Scientist: The target is a bacterial Toprim domain-containing protein: MEIEDRRAEQILEVIKALHEVNRLVPIIVEGKRDRRALRSLGITGEVILLHGGKTIYEFCEDILKQHERFILLLDRDERGEALQKILSSYLKGHYEEFSLFRNILKSLCQSDIKEIEDLPALLRRLTGKPVESPVCPPLE

The starting nanobody, numbered sequentially rather than by an antibody scheme, is: QVQLVETGGGLVQPGGSLRLSCTASGFTISSKIMTWYRQAPGKQRELVAVIIGKLDITNYTDSVRGRFTISRDNTKNMVYLQMNSLKPEDTAVYYCNVPLSGSWGQGTQVTVSS

Predicted complex (target, then binder):
């Protein structure tokens, strides 16, 4: 198995573990494209979109009424890192158990992608399927 | 009943090594997510290392990467944390855990002091 095939296999194993936890714990992502990407990879549990016309504080207050624990899967770009920091502050004690997923995906994806929405396209590249165009963004 | 018992802590000088063990009972650890956490006095509990799935995919918090190694022995139902090049800032109570178990053991104390 080539190194890139092994990396794809590892990413898929992490997604399988994520799916199992997500049956009981909601995932917070930035937007609809991120949720669509997770769904295309087989994630079926609750996925909460950060956006909702609310301040981050109001968002966190609302979700804490319904849930006690969260999986934070914000993007690895500048905006996502800033949101991660803010959410971590408001959700202190409610997300740390599952921070492993963000950290492992960061390690396995390296610098190849920074957004969750690009994960399906990364997996297609790593498994040896051709990329149709370098300017065409990944599809779900 | 799910139980996790941590052992192997102790007092060690900076630069030294310790191997922590976690004995699991009431479930099998194979292919599960297993984690090590630590809590220093006055600080929140933090994730140290994780091992996931059939492929034993591992990851570490940045402050221990390259120094600590998580592993498991499925035949003994045990998880390990090999800690090398220990620093005073590694001083903490160390816990192993299974996500969503709701249970924490008593932990094992690691003290790194000159």
């Amino acid at each position: 198995m080539e190194i890139e095939d092994r990396r794809a296999e590892q990413i898929l194993e992490v997604i399988k573990a994520l799916h199992e936890v997500n049956r009981l714990v909601p995932i917070i992502v930035e937007g609809k494209r991120d949720r669509r990407a997770l769904r295309s990879l087989g994630i079926t549990g609750e996925v909460i979109l950060l956006h909702g016309g609310k301040t981050i504080y109001e968002f966190c207050e609302d979700i804490l009424k319904q849930h006690e624990r969260f999986i934070l899967l914000l993007d690895r770009d500048e905006r996502g890192e800033a949101l991660q920091k803010i959410l971590s502050s408001y959700l202190k004690g409610h997300y740390e158990e599952f921070s492993l997923f963000r950290n492992i995906l960061k390690s396995l994806c390296q610098s190849d992608i920074k957004e969750i929405e690009d994960l399906p396209a990364l997996l297609r590249r790593l498994t040896g399927k051709p990329v149709e165009s370098p300017v065409c963004p990944p599809l779900e | 009943q799910v139980q996790l018992v941590e052992t192997g802590g102790g007092l060690v000088q900076p630069g030294g090594s310790l191997r922590l063990s976690c004995t699991a009972s009431g479930f099998t650890i194979s292919s599960k997510i297993m984690t090590w956490y630590r809590q220093a006095p006055g600080k929140q509990r933090e994730l140290v290392a994780v091992i996931i799935g059939k492929l034993d995919i591992t990851n570490y918090t940045d402050s221990v990467r390259g120094r600590f190694t998580i592993s498991r022995d499925n035949t003994k139902n045990m998880v390990y944390l090999q800690m090398n090049s220990l620093k005073p800032e590694d001083t903490a109570v160390y816990y192993c855990n299974v996500p969503l178990s709701g249970s924490w053991g008593q932990g094992t104390q690691v003290t790194v002091s000159s």

Everything said here about structures and binding comes from computational prediction, not measurement.

What impact does G53A/L100M have on binding strength?

Colleague: Predicted binding strength decreases, so the starting design remains the parent. In CDR3, the binder's L100 rests against target V21, L24 and F98, with a backbone hydrogen bond to E97. Methionine also reaches target V25 and R69 but loses that bond. In CDR2, residue 53 only grazes target E13 either way. The lost bond may matter, but neither substitution is isolated.

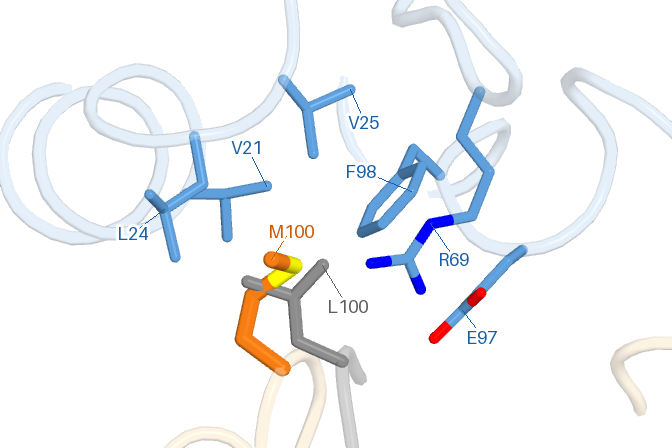
L100M beside target V21, L24, E97 and F98, with the old side chain gray, the new one orange and target residues blue. Only one of the repeated predictions is pictured each time, with dashes for its possible hydrogen bonds; the text counts only contacts that most of the models share.

Scientist: Which way does I57Y shift affinity?

Colleague: Sharply downward in the prediction, so isoleucine stays. This CDR2 residue lies against Q10, E13 and V14 on a target helix. Tyrosine keeps only Q10 of these, instead touching target L108 and hydrogen-bonding to S107. The binder's K54 also loses its backbone hydrogen bond to E13, suggesting that the ring fits poorly and disturbs the loop.

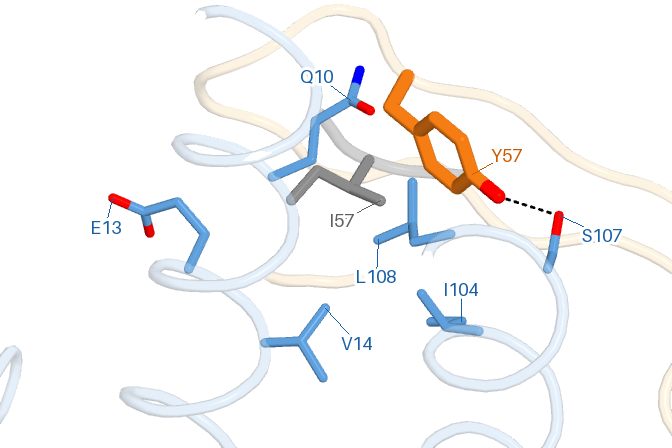
I57Y with target Q10, E13, V14, S107 and L108.

Scientist: How does N97D affect affinity?

Colleague: There is no discernible predicted effect, and the parent stands. The CDR3 asparagine skims target E97, while aspartate puts a like charge near it. Framework Y37 gains a hydrogen bond to that glutamate, perhaps offsetting the repulsion.

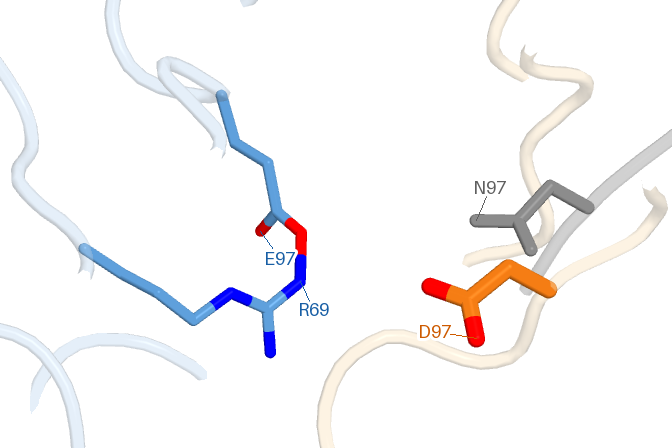
N97D with target R69 and E97.

Scientist: Is G102S a gain-of-binding mutant?

Colleague: Yes, it is predicted to gain binding and becomes the parent. Neither glycine nor serine makes lasting contact from this CDR3 position, and the binder's L100 loses its contact with target V21. The contacts don't explain the gain.

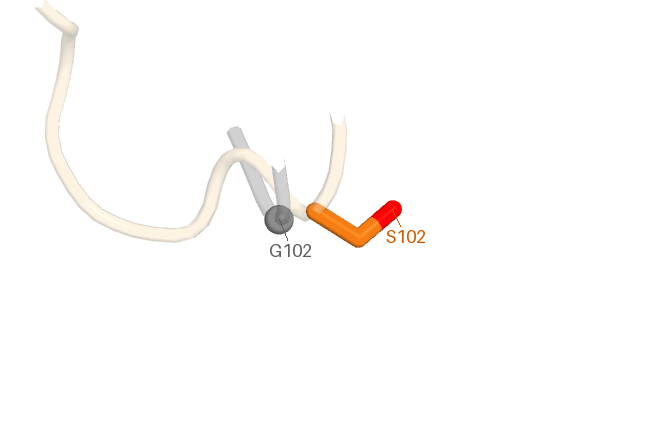
G102S, with no target residue near enough to show.

Scientist: Is L55A/P99E a stronger binder than this parent?

Colleague: No, it is modelled as far weaker and is dropped. In CDR2, L55 leans on target E9, Q10 and E13, whereas alanine scarcely reaches R6 and E13. In CDR3, glutamate replaces a lightly touching proline and brings negative charge near target E20 and V21. Lost packing and misplaced charge could both contribute.

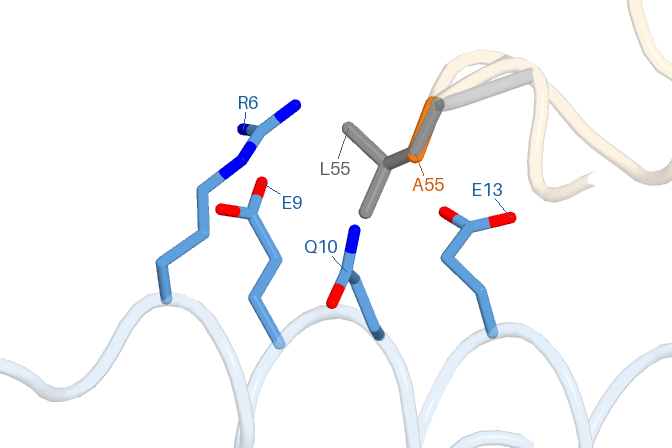
L55A with target R6, E9, Q10 and E13.

Scientist: What does G53N/I57Q do to binding strength?

Colleague: Predicted strength falls steeply, leaving the parent in place. No reliable bound arrangement emerges, so the new contacts are unknown. Polar glutamine may be a poor replacement for isoleucine against target V14, or the loop may need glycine's flexibility at 53.

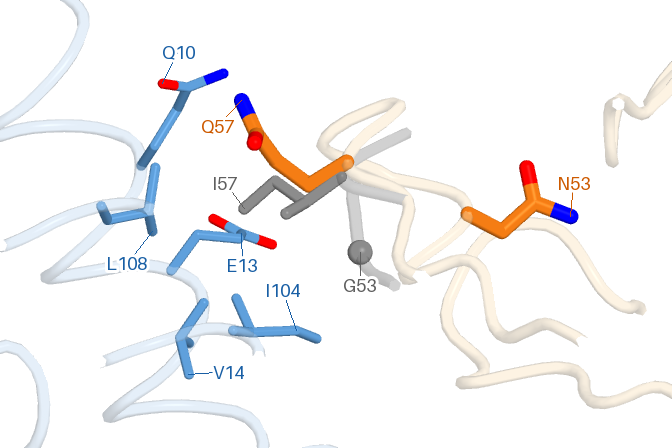
G53N/I57Q laid onto the parent's pose, with target Q10, E13, V14 and I104.

Scientist: In which direction does S101D move affinity?

Colleague: Neither; affinity is expected to stay about level, and serine is retained. Its faint contact from CDR3 to target E97 disappears with aspartate, and the binder's L100 leaves target V25, apparently at little cost.

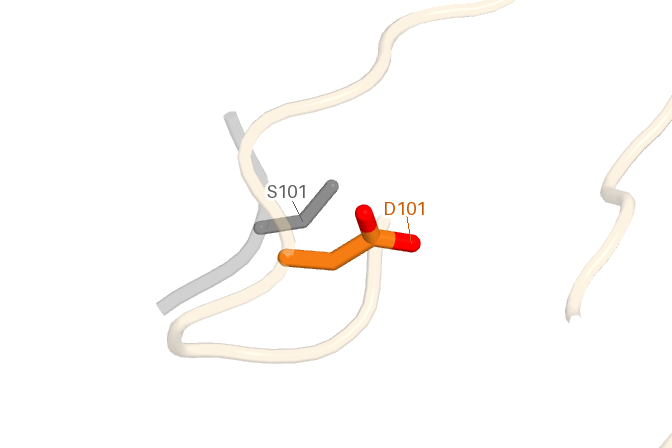
S101D, with no target residue within drawing distance.

Scientist: What is the effect of I29V/P99F on affinity?

Colleague: Predicted affinity increases, making this the new parent, with G102S retained. Where proline only brushes the surface, F99 settles against target V21, E97, F98 and L100, although the binder's own L100 gives up target L24 and V25. Residue 29, in CDR1, has no persistent contact before or after. Covering a largely hydrophobic patch with a ring is the likelier explanation, though the substitutions are not separated.

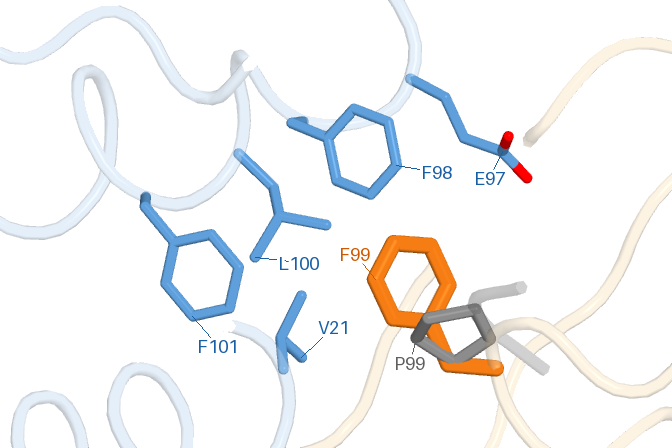
P99F with target V21, E97, F98 and L100.

Scientist: Does I57L/L100I count as a gain of binding?

Colleague: No, it loses binding in the prediction and is set aside. The binder's I57 now contacts target Q10, E13, V14 and I104; leucine loses the hydrophobic pair, V14 and I104. Isoleucine at binder position 100 keeps target V21 and F98. That points tentatively to side-chain shape at 57, since even an isomer fails to reproduce the contacts.

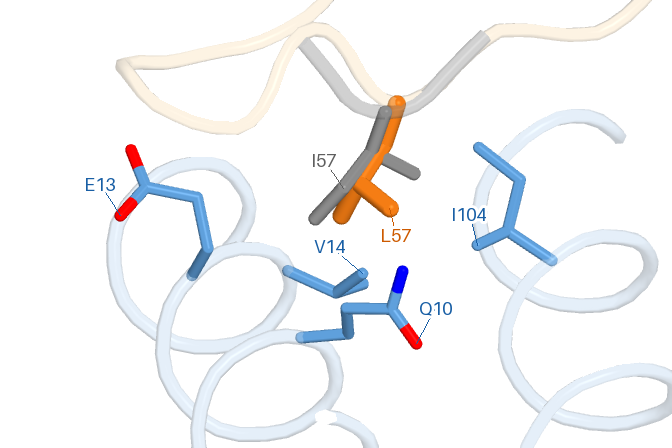
I57L with target Q10, E13, V14 and I104.

Scientist: Does I57K bind more strongly than the parent?

Colleague: No, its computed binding is far weaker, so I57 stays. The mutant cannot be placed on the target with confidence. Although target E13 is acidic, lysine would probably have to bury its charge beside V14 and I104, where isoleucine fits.

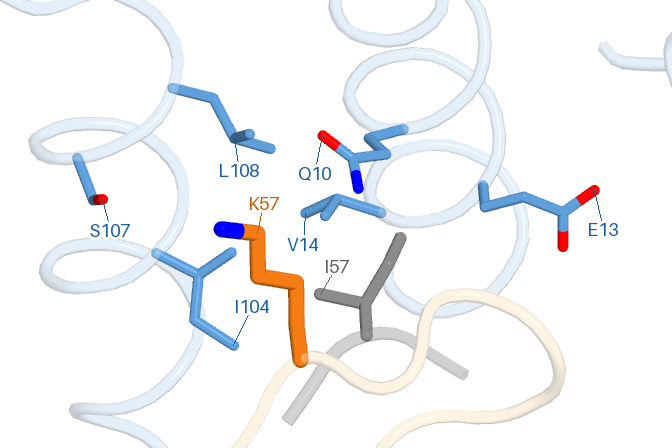
I57K with target Q10, E13, V14 and I104.

Scientist: How does N59Y change binding strength?

Colleague: Predicted strength is essentially unaffected, and the parent is kept. In CDR2, N59 touches target I104. Tyrosine adds packing against target L100 and N103 and a hydrogen bond to N103, yet these extra contacts bring no evident benefit.

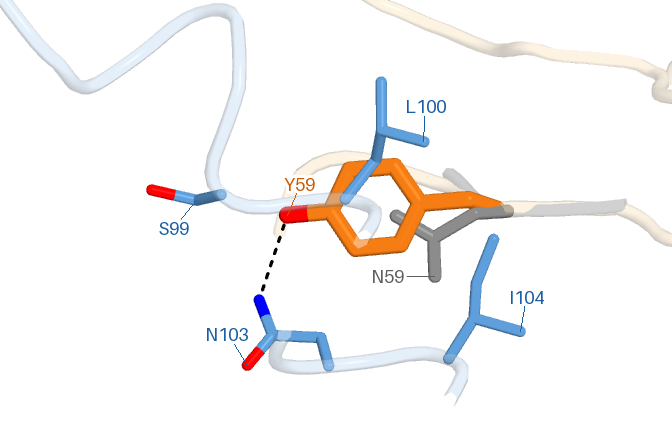
N59Y with target L100, N103 and I104.

Scientist: Where does N59L/F99V take affinity?

Colleague: Downward, by prediction, so it is not adopted. Leucine at 59 adds target L100 and N103 to its I104 contact, but valine at 99 retains only target F98. Framework Y37 also loses its hydrogen bond to target E97. Valine is plausibly too small to cover phenylalanine's patch.

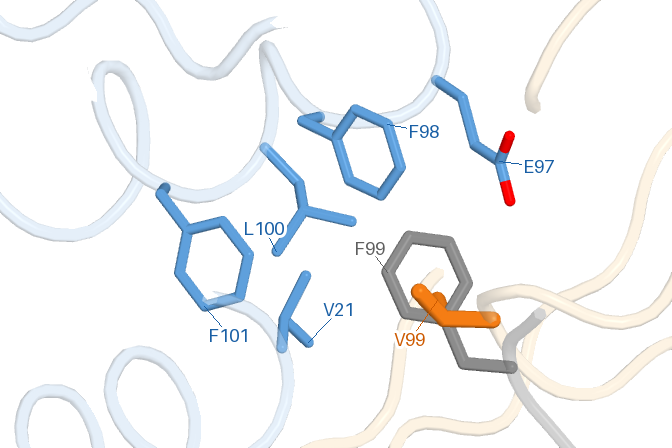
F99V with target V21, E97, F98 and L100.

Scientist: What effect does N59K/F99W have?

Colleague: Modelled affinity decreases greatly, and the parent stands. There is no trustworthy pose to inspect. Tryptophan might crowd the patch around target F98, or lysine might sit badly beside target I104, but the two cannot be disentangled.

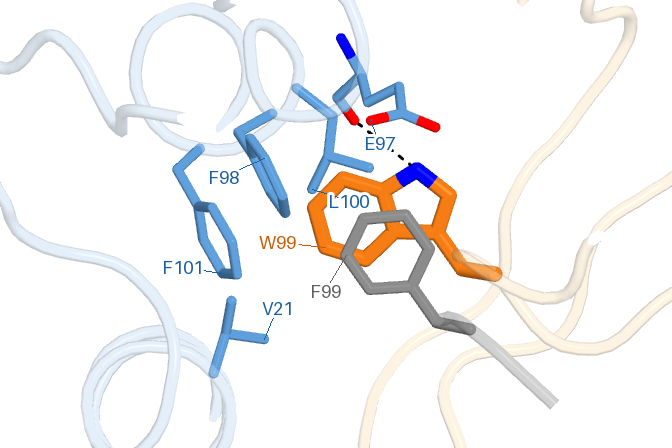
F99W with target V21, E97, F98 and L100.

Scientist: Should F99M be considered a gain-of-binding mutant?

Colleague: No, it is predicted to be neutral, so phenylalanine stays. Methionine keeps target V21, F98 and L100 while losing E97, and the binder's L100 regains target L24. A sizeable hydrophobic side chain seems sufficient here, even without a ring.

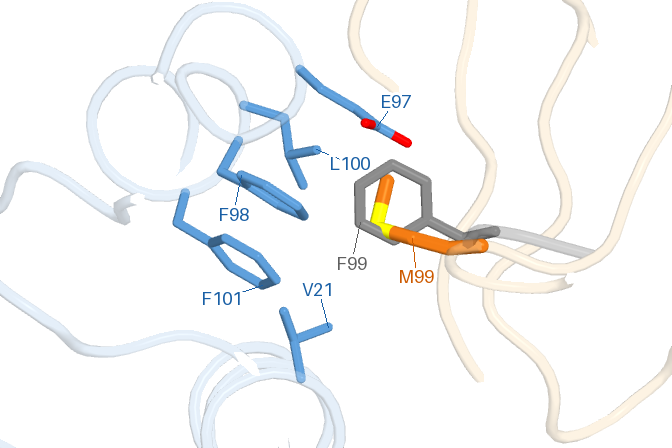
F99M with target V21, E97, F98 and L100.

Scientist: Is T58Y/N59L stronger than the parent?

Colleague: No, it is predicted to be much weaker and is discarded. In the parent's CDR2, T58 just grazes target I104 and N59 rests against it; the mutant has no dependable pose. Since N59L gives a defined complex alongside F99V, the bulky tyrosine is the likelier cause, though that is unproven.

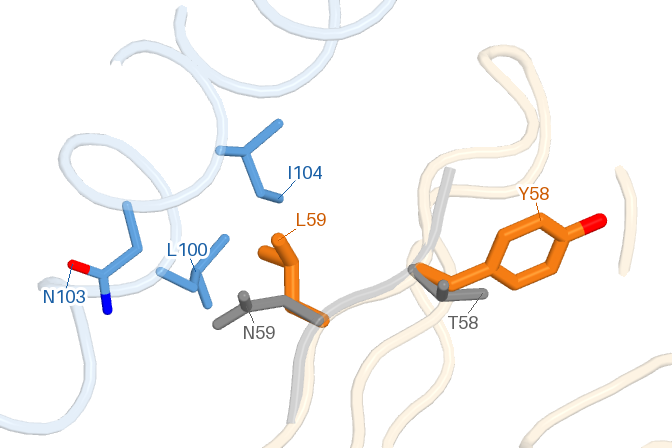
T58Y/N59L laid onto the parent's pose, with target L100, N103 and I104.

Scientist: What impact does G53I/L100R have on binding strength?

Colleague: Expected strength drops heavily, so the parent is unchanged. Again no convincing pose emerges. Arginine would bring charge to where leucine meets hydrophobic target V21 and F98, while isoleucine at 53 could crowd the loop near target E13. Either might be responsible.

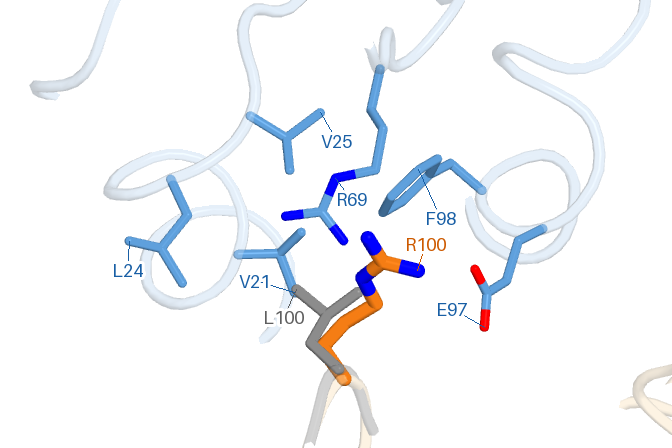
L100R laid onto the parent's pose, with target V21, L24, R69 and F98.

Scientist: Which design is best overall?

Colleague: The one carrying I29V/P99F/G102S, predicted to bind far better than the start and with a confidently modelled interface: QVQLVETGGGLVQPGGSLRLSCTASGFTVSSKIMTWYRQAPGKQRELVAVIIGKLDITNYTDSVRGRFTISRDNTKNMVYLQMNSLKPEDTAVYYCNVFLSSSWGQGTQVTVSS

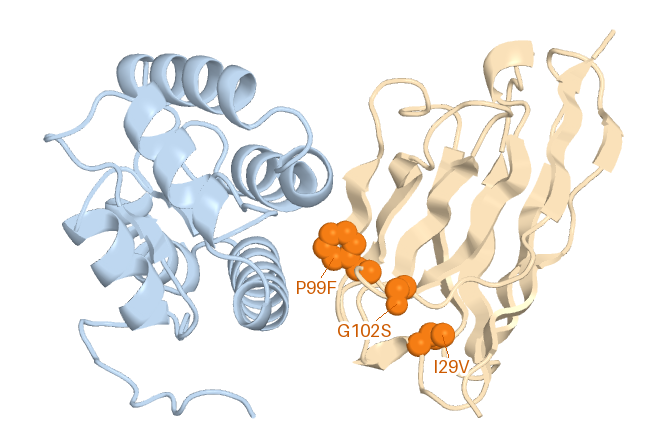
The whole final complex, with the target pale blue, the binder pale orange and the I29V/P99F/G102S side chains as orange spheres.

Scientist: What does this target want from a binder?

Colleague: The predictions favor well-fitted hydrophobic side chains against its helices. In CDR2, that means isoleucine at 57 against target Q10, E13, V14 and I104, supported by L55 and the K54 backbone hydrogen bond. In CDR3, they favor phenylalanine or methionine at 99 and leucine at 100, covering target V21 and F98. Serine at binder position 102 helps for unexplained reasons, and 59 accepts asparagine or tyrosine.

They disfavor tyrosine or lysine at binder position 57. Paired substitutions also argue, less certainly, against enlarging G53 or T58, shortening L55, putting valine or tryptophan at 99, or placing charge at 99 or 100. Extra contacts alone do not ensure better predicted binding.